# Fitting a minibinder to a CoA-binding domain

The binder covers a surface with a largely hydrophobic sheet and exposed strand edge in the middle, and helices on either side. That surface belongs to a CoA-binding domain-containing protein from Chloroflexota, and the 66-residue minibinder meets it with three strands and a helix.

Target sequence: MLQAKTIAVVGISEREDRASNYVSDYMQSEGYKIYPVNPNIDGWFGLKSHESIEDVPGKVDIVDVFRRSSNVMPVAKDAVAAGAKVLWLQQGIVNYEAAAFALNKGLTVVMDSCIMVEHKSMKLGL

Starting binder: HVTTEYKLEPYIDANGDQYYAIHVTPTDDRGNIARAILLFAAKGEPPTTESARENYLEFMREILFN

In silico complex, binder last:
């Protein structure tokens, strides 16, 4: 691998009390490249916020989703179209139809999971 | 210390295609719970509890680490 893993964070927030903010801040501090994706904000900690995953300049390894479960399918379609490797639905977000769609297109799918918590757990040597 | 519970649930989509959802619940000594649901196509033999654990750890390492 010649570059850091990249995460497109769909639904990222500028508010520090939101999981989409502090989870993304944690992952950035751990060396991941963050592509903010939220049409409702202009930027995130000096990074441009993209309107969609397809607008991200470069390869996307992980699509990290902070959206209501009922709104996941469009994100899954965009993740597939962008050639992402992983569709990650954050804690409390479950959509089996979208997950099956992404899985059938070759993505790995994780649901109902906080990527920050899993990263901390794996660093501790589970 | 972390203990992990694994639960296999089938999922059948609208087309009748079959999958397995592996519910993973890592719990530390304080009772904190981190959850994950991993979805797999139902091809071949269903996973066992041990193979589900190995798959979870392998996937998390590959997804999050080199």
């Amino acid at each position: 691998m010649l570059q850091a893993k990249t995460i497109a964070v769909v639904g990222i927030s500028e508010r520090e009390d939101r999981a989409s903010n502090y989870v993304s801040d944690y992952m950035q501090s751990e060396g991941y490249k963050i592509y903010p994706v939220n049409p409702n904000i202009d930027g995130w900690f000096g990074l441009k916020s993209h309107e969609s995953i397809e607008d991200v300049p470069g390869k996307v390894d992980i699509v990290d989703v902070f959206r209501r479960s009922s709104n996941v399918m469009p994100v899954a379609k965009d993740a597939v179209a962008a050639g992402a490797k992983v569709l990650w639905l954050q804690q409390g977000i479950v959509n089996y139809e979208a997950a099956a769609f992404a899985l059938n297109k070759g993505l790995t799918v994780v649901m109902d999971s906080c990527i920050m918590v899993e990263h901390k757990s794996m660093k501790l040597g589970l | 210390h972390v203990t992990t519970e694994y639960k296999l649930e089938p999922y059948i989509d609208a087309n009748g295609d079959q999958y397995y959802a592996i519910h993973v619940t890592p719990t530390d000594d304080r009772g904190n719970i981190a959850r994950a649901i991993l979805l797999f196509a139902a091809k071949g033999e269903p996973p066992t509890t041990e193979s589900a654990r190995e798959n979870y750890l392998e996937f998390m390492r590959e997804i999050l680490f080199n």

All structures and binding outcomes here are computed predictions, not measurements. Each trial makes replacements in the template, the best design so far, and they carry forward only if predicted binding improves.

## Trial 1: A21M

Binder A21, on the second strand, rests against target Y96. Does A21M favour binding or disfavour it?

Result: Neither, the prediction suggests. Methionine also reaches target M111, but binder I37 and L39 lose contact with Y96, perhaps cancelling the gain.

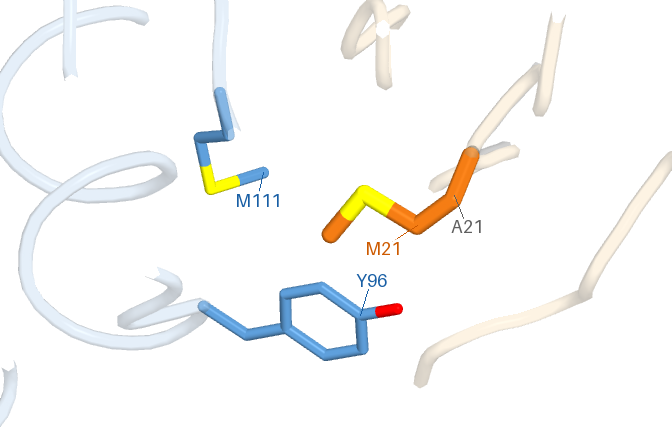
A21M beside target Y96 and M111, with the old side chain gray, the new one orange and target residues blue. Each close-up shows one of several predicted models, with close polar atoms joined by dashes; the text follows the consensus of the predictions, so the two can differ.

## Trial 2: N66M

The binder's last residue, N66, lies against target M1. Can you tell whether N66M affects binding?

Result: It isn't predicted to. Methionine only grazes target K5, probably too little contact to matter.

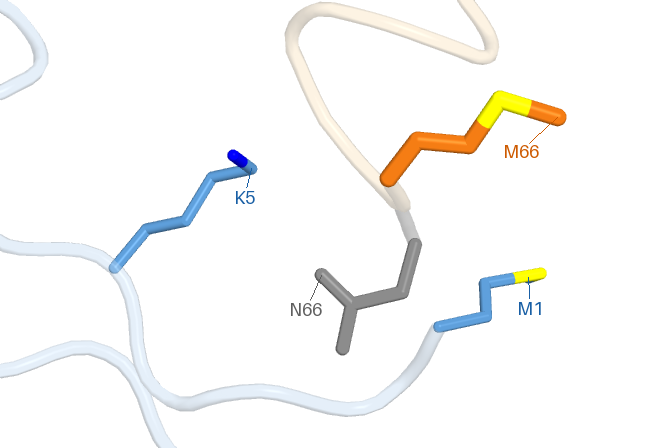
N66M with target M1 and K5.

## Trial 3: Y19L

On the second strand, binder Y19 covers target A100 and L103 and hydrogen-bonds to N104. Would Y19L compromise the binder's hold?

Result: Unlikely; the hold is predicted to tighten, and Y19L enters the template. Leucine loses the hydrogen bond but keeps both nonpolar contacts. Binder L39 gains a backbone hydrogen bond with target V109, and binder F59 meets target V86 and V110. A smaller aliphatic side chain may let the strands settle closer.

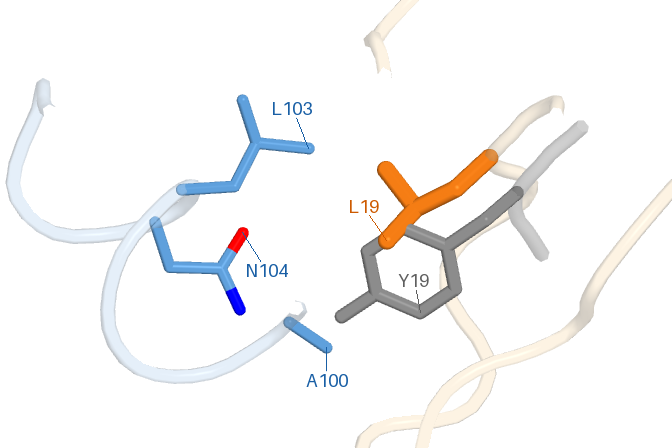
Y19L with target A100, L103 and N104.

## Trial 4: R61K

R61, in the binder's helix, leans on target M122. What does R61K do to affinity?

Result: Nothing meaningful; predicted affinity holds steady. Lysine keeps the contact, presumably because it has a similar hydrocarbon stem.

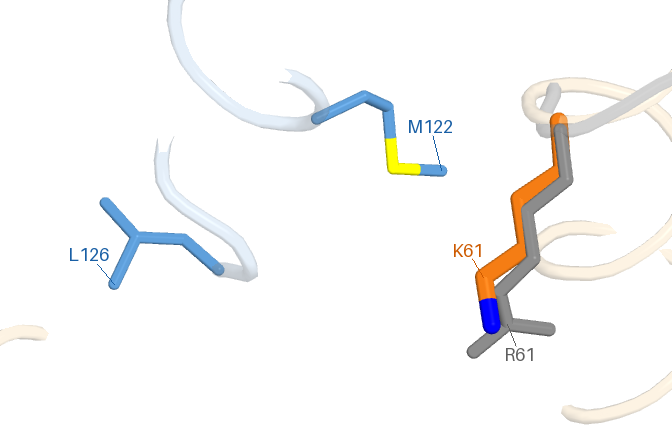
R61K with target M122 and L126.

## Trial 5: I63V

The binder's helix sets I63 against target I62 and V86. Would I63V disrupt binding?

Result: No, modelled binding looks undisturbed. Valine touches both, plus target W88, so a shorter branched side chain seems adequate for this hydrophobic patch.

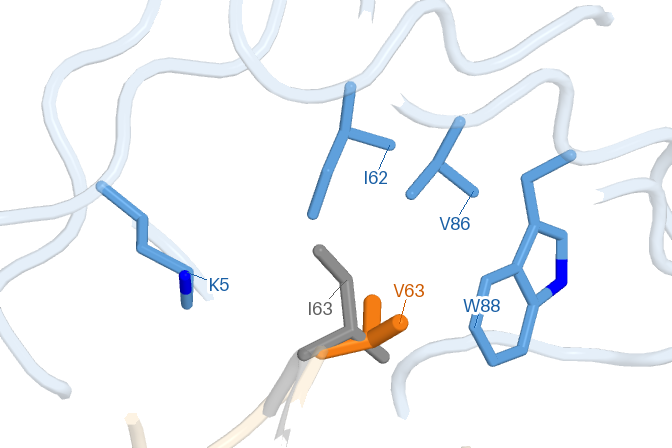
I63V with target I62, V86 and W88.

## Trial 6: A34E

Binder A34, on the third strand, touches target V117. A34E: keep or toss?

Result: Either, as predicted binding is unaffected, so the template stays. Glutamate still touches V117 but apparently finds no partner for its charge.

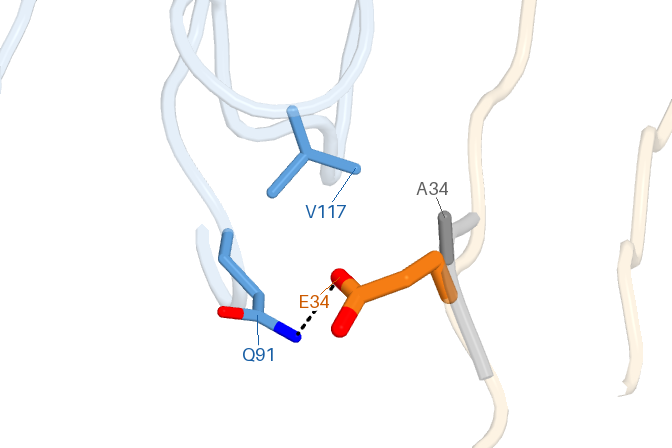
A34E with target Q91 and V117.

## Trial 7: L64I

In the binder's helix, L64 contacts target W88, I115, E118 and H119, with a backbone hydrogen bond to Y32. Does L64I help or hinder binding?

Result: Neither, by the prediction. Isoleucine retains only Y32 and H119. The contacts don't explain why losing the others costs so little.

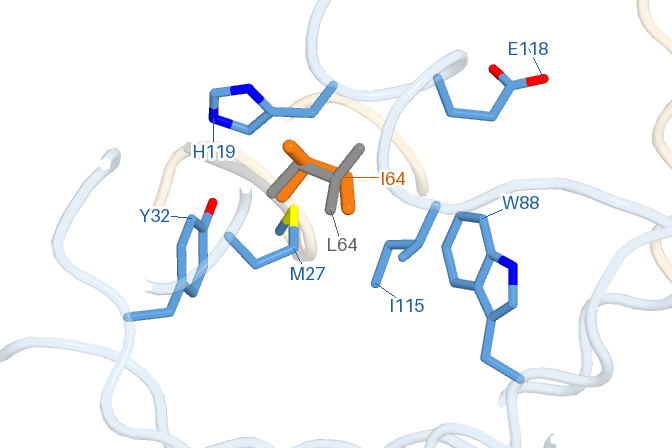
L64I with target Y32, W88, I115, E118 and H119.

## Trial 8: R35K+Y56F

Binder R35, on the third strand, forms a salt bridge with target D112, while Y56 in the binder's helix hydrogen-bonds to target E118. Does R35K+Y56F affect binding?

Result: It doesn't appear to in the model. Lysine preserves the bridge, while phenylalanine, lacking a hydroxyl, merely brushes E118. That hydrogen bond may be dispensable.

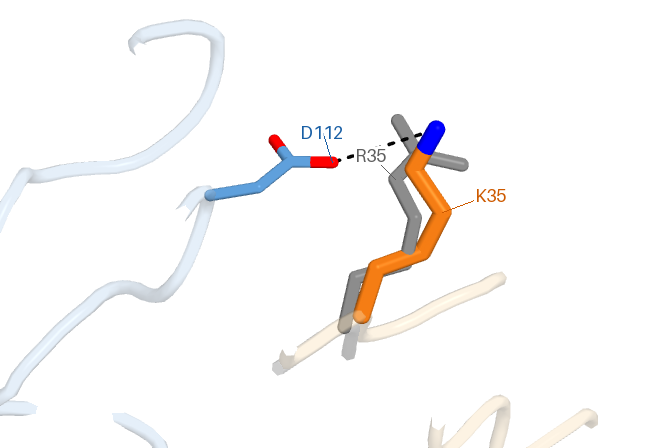
R35K with target D112.

## Trial 9: L19I

Binder L19 sits on target A100 and L103. Would L19I loosen the binder's hold?

Result: Unlikely; the computed hold stays about the same. Isoleucine covers both residues, suggesting that this patch accepts either aliphatic shape.

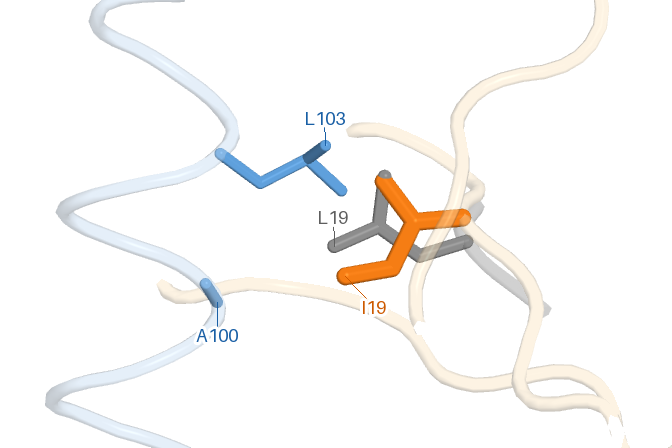
L19I with target A100 and L103.

## Trial 10: F40R+R61K

Binder F40, on the third strand, skims target L103, and binder R61 rests on target M122. What does F40R+R61K do to affinity?

Result: It lowers predicted affinity. Each new residue only grazes the old partner. Binder H23 loses its hydrogen bond to target Y96, and binder F59 leaves target V86 and V110. Since R61K alone is neutral, F40R or the combination probably unsettles the fit.

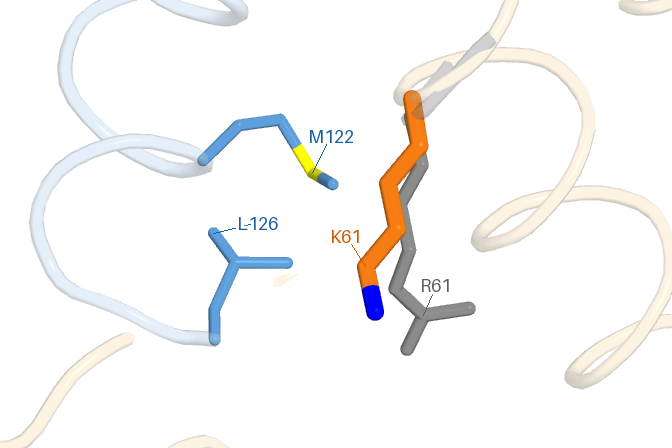
R61K with target M122 and L126.

## Trial 11: N66Y

In the current template, binder N66 lightly touches target Q3 and K5. Would N66Y disrupt binding?

Result: No, predicted binding is much the same. Tyrosine just brushes K5, so its ring seems to find nowhere to settle.

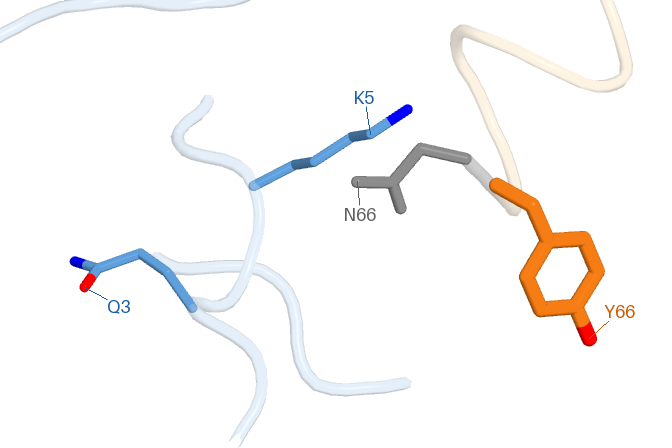
N66Y with target Q3 and K5.

## Trial 12: L38E

Binder L38, on the third strand, makes glancing contact with target T108, V109 and V110. L38E: keep or toss?

Result: Either; computed binding is unaffected, and leucine stays. Glutamate skims T108 and V109, probably remaining exposed enough for its charge to be tolerated.

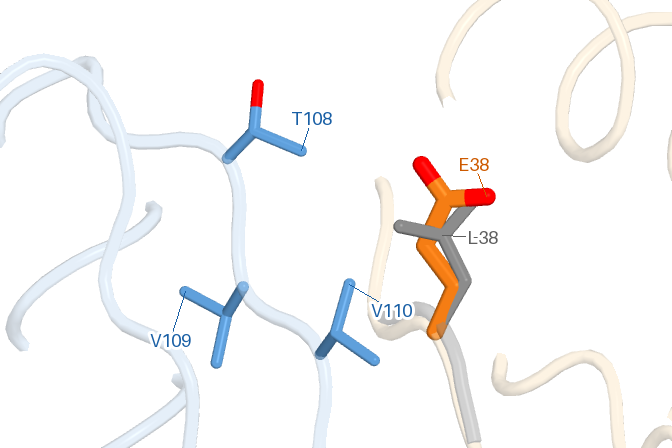
L38E with target T108, V109 and V110.

## Trial 13: A34F

Binder A34 offers target V117 just a methyl group. Does A34F favour binding or disfavour it?

Result: Neither, as modelled. Phenylalanine touches the same residue as alanine and glutamate do, suggesting that size matters little here.

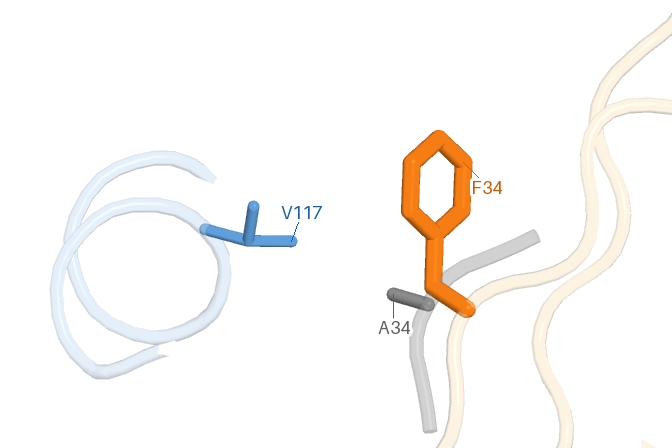
A34F with target V117.

## Trial 14: F59T+E62D

In the binder's helix, F59 presses on target V86, T108 and V110, while binder E62 grazes target K5. Can you tell whether F59T+E62D affects binding?

Result: It seems to: predicted binding improves greatly, and both replacements join the template. Threonine only brushes T108, and aspartate K5. Binder I63 gains target T108, while binder L64 loses target W88. Removing the ring may let the helix seat better, but neither replacement is tested alone.

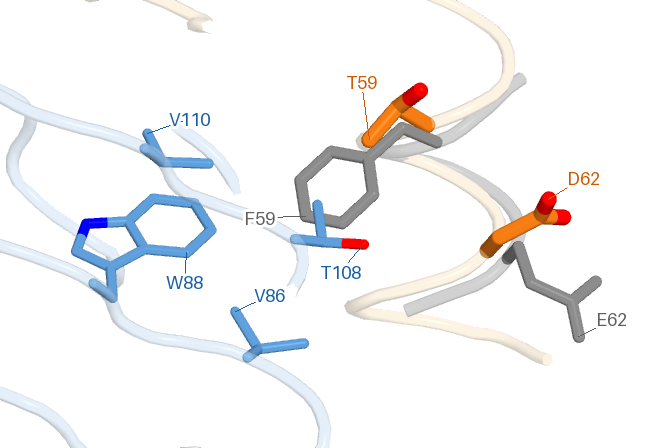
F59T+E62D with target V86, W88, T108 and V110.

## Trial 15: R35H

Binder R35 lies along target D112, forming a salt bridge. Would R35H compromise the hold?

Result: Unlikely; the hold is expected to stay the same. Histidine touches D112 and hydrogen-bonds to it, which may stand in for the bridge.

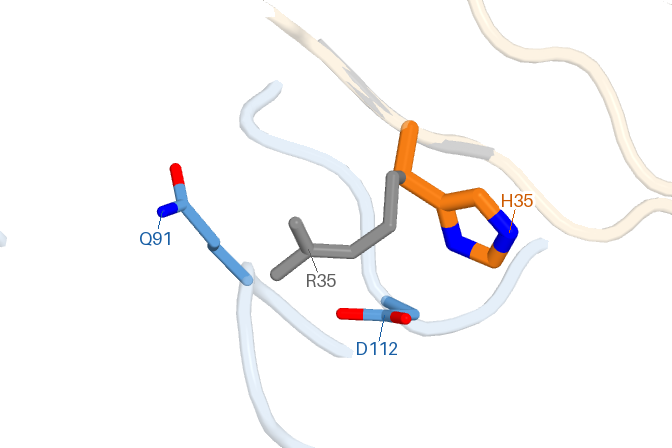
R35H with target Q91 and D112.

## Trial 16: R35Y

The template still pairs its R35 with target D112. What does R35Y do to affinity?

Result: Predicted affinity holds steady. Tyrosine makes only faint contact with target D112, S113, C114 and E118. Bonding to D112 thus seems to add little, perhaps because water competes for it.

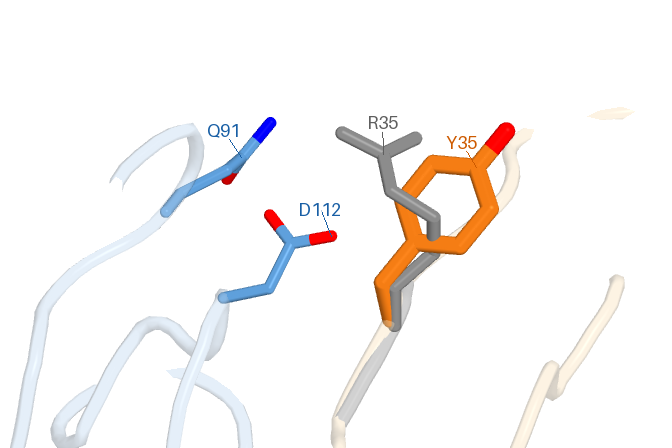
R35Y with target Q91 and D112.

## Trial 17: R35K+I63Y

Binder R35 bridges to target D112, and binder I63 nestles among target I62, V86, W88 and T108. Would R35K+I63Y disrupt binding?

Result: Yes, predicted binding is severely disrupted. Lysine trades the bridge for a backbone hydrogen bond to target S113, and tyrosine keeps just a trace of contact with T108. Position 35 is tolerant in other trials, so an oversized ring at 63 is the likelier cause, though it is not tested alone.

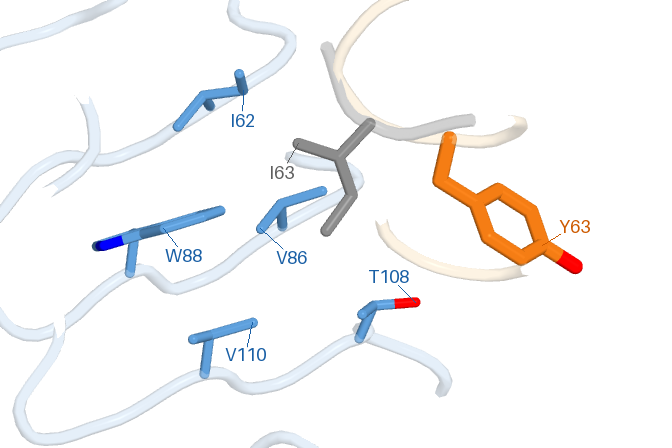
I63Y with target I62, V86, W88, T108 and V110.

## Trial 18: L64F

Binder L64 now touches target I115, E118 and H119, with its backbone hydrogen bond to Y32. L64F: keep or toss?

Result: Either; predicted binding is unaffected, so leucine remains. Phenylalanine adds target W88 and M122, but binder I63 and F65 lose contacts, possibly offsetting that.

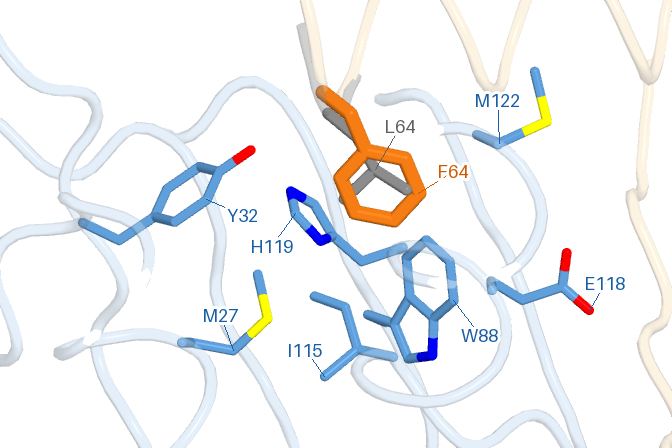
L64F with target Y32, W88, I115, E118, H119 and M122.

## Trial 19: P26R

Binder P26, on the second strand, has no consistent contact with the target. Does P26R favour binding or disfavour it?

Result: It favours predicted binding and joins the template. Arginine forms a salt bridge with target E118, lies against S121 and L126, and hydrogen-bonds to the L126 backbone. Binder V2 and L57 also gain contacts with target L126 and M122, respectively. A long, positive side chain probably spans a gap that proline cannot.

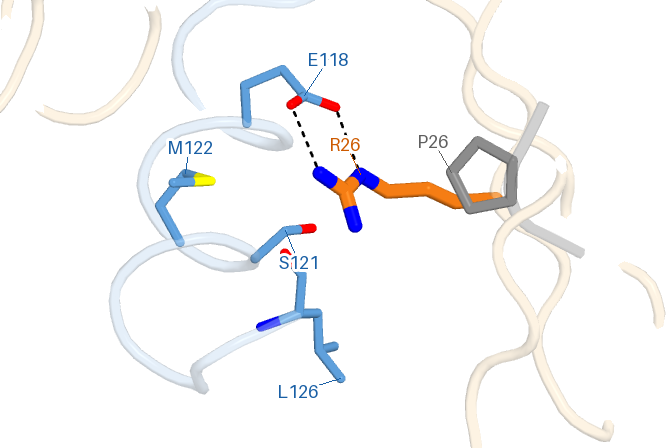
P26R with target E118, S121, M122 and L126.

## What this target wants

The best design carries Y19L+P26R+F59T+E62D. Its interface is confidently modelled, and it is predicted to bind far better than the start.

Final binder: HVTTEYKLEPYIDANGDQLYAIHVTRTDDRGNIARAILLFAAKGEPPTTESARENYLETMRDILFN

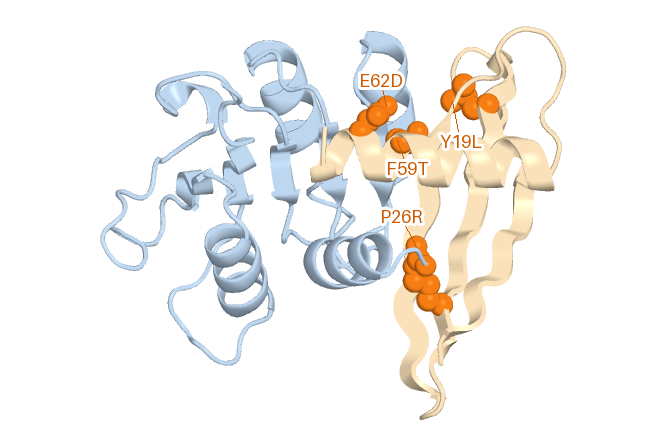
The final complex, with the target pale blue, the binder pale orange and side chains that differ from the start as orange spheres.

On the binder's strands, the predictions favour leucine or isoleucine at 19, facing target A100 and L103, and arginine at 26, reaching target E118 and L126. Binder I37 and L39 pair their backbones with target M111 and V109, while binder Y11 and H23 engage target Y96, although no trial varies these four.

On the binder's helix, they favour isoleucine or valine at 63 against the target's hydrophobic sheet, and threonine at 59 together with aspartate at 62. Position 64 accepts several hydrophobic shapes, and the untested M60 and F65 add nonpolar contact. Elsewhere, binder positions 21, 34, 35, 38 and 66 appear permissive.

The combinations to avoid are R35K+I63Y and F40R+R61K, whose predicted losses argue for keeping a bulky ring out of position 63 and leaving F40 in place.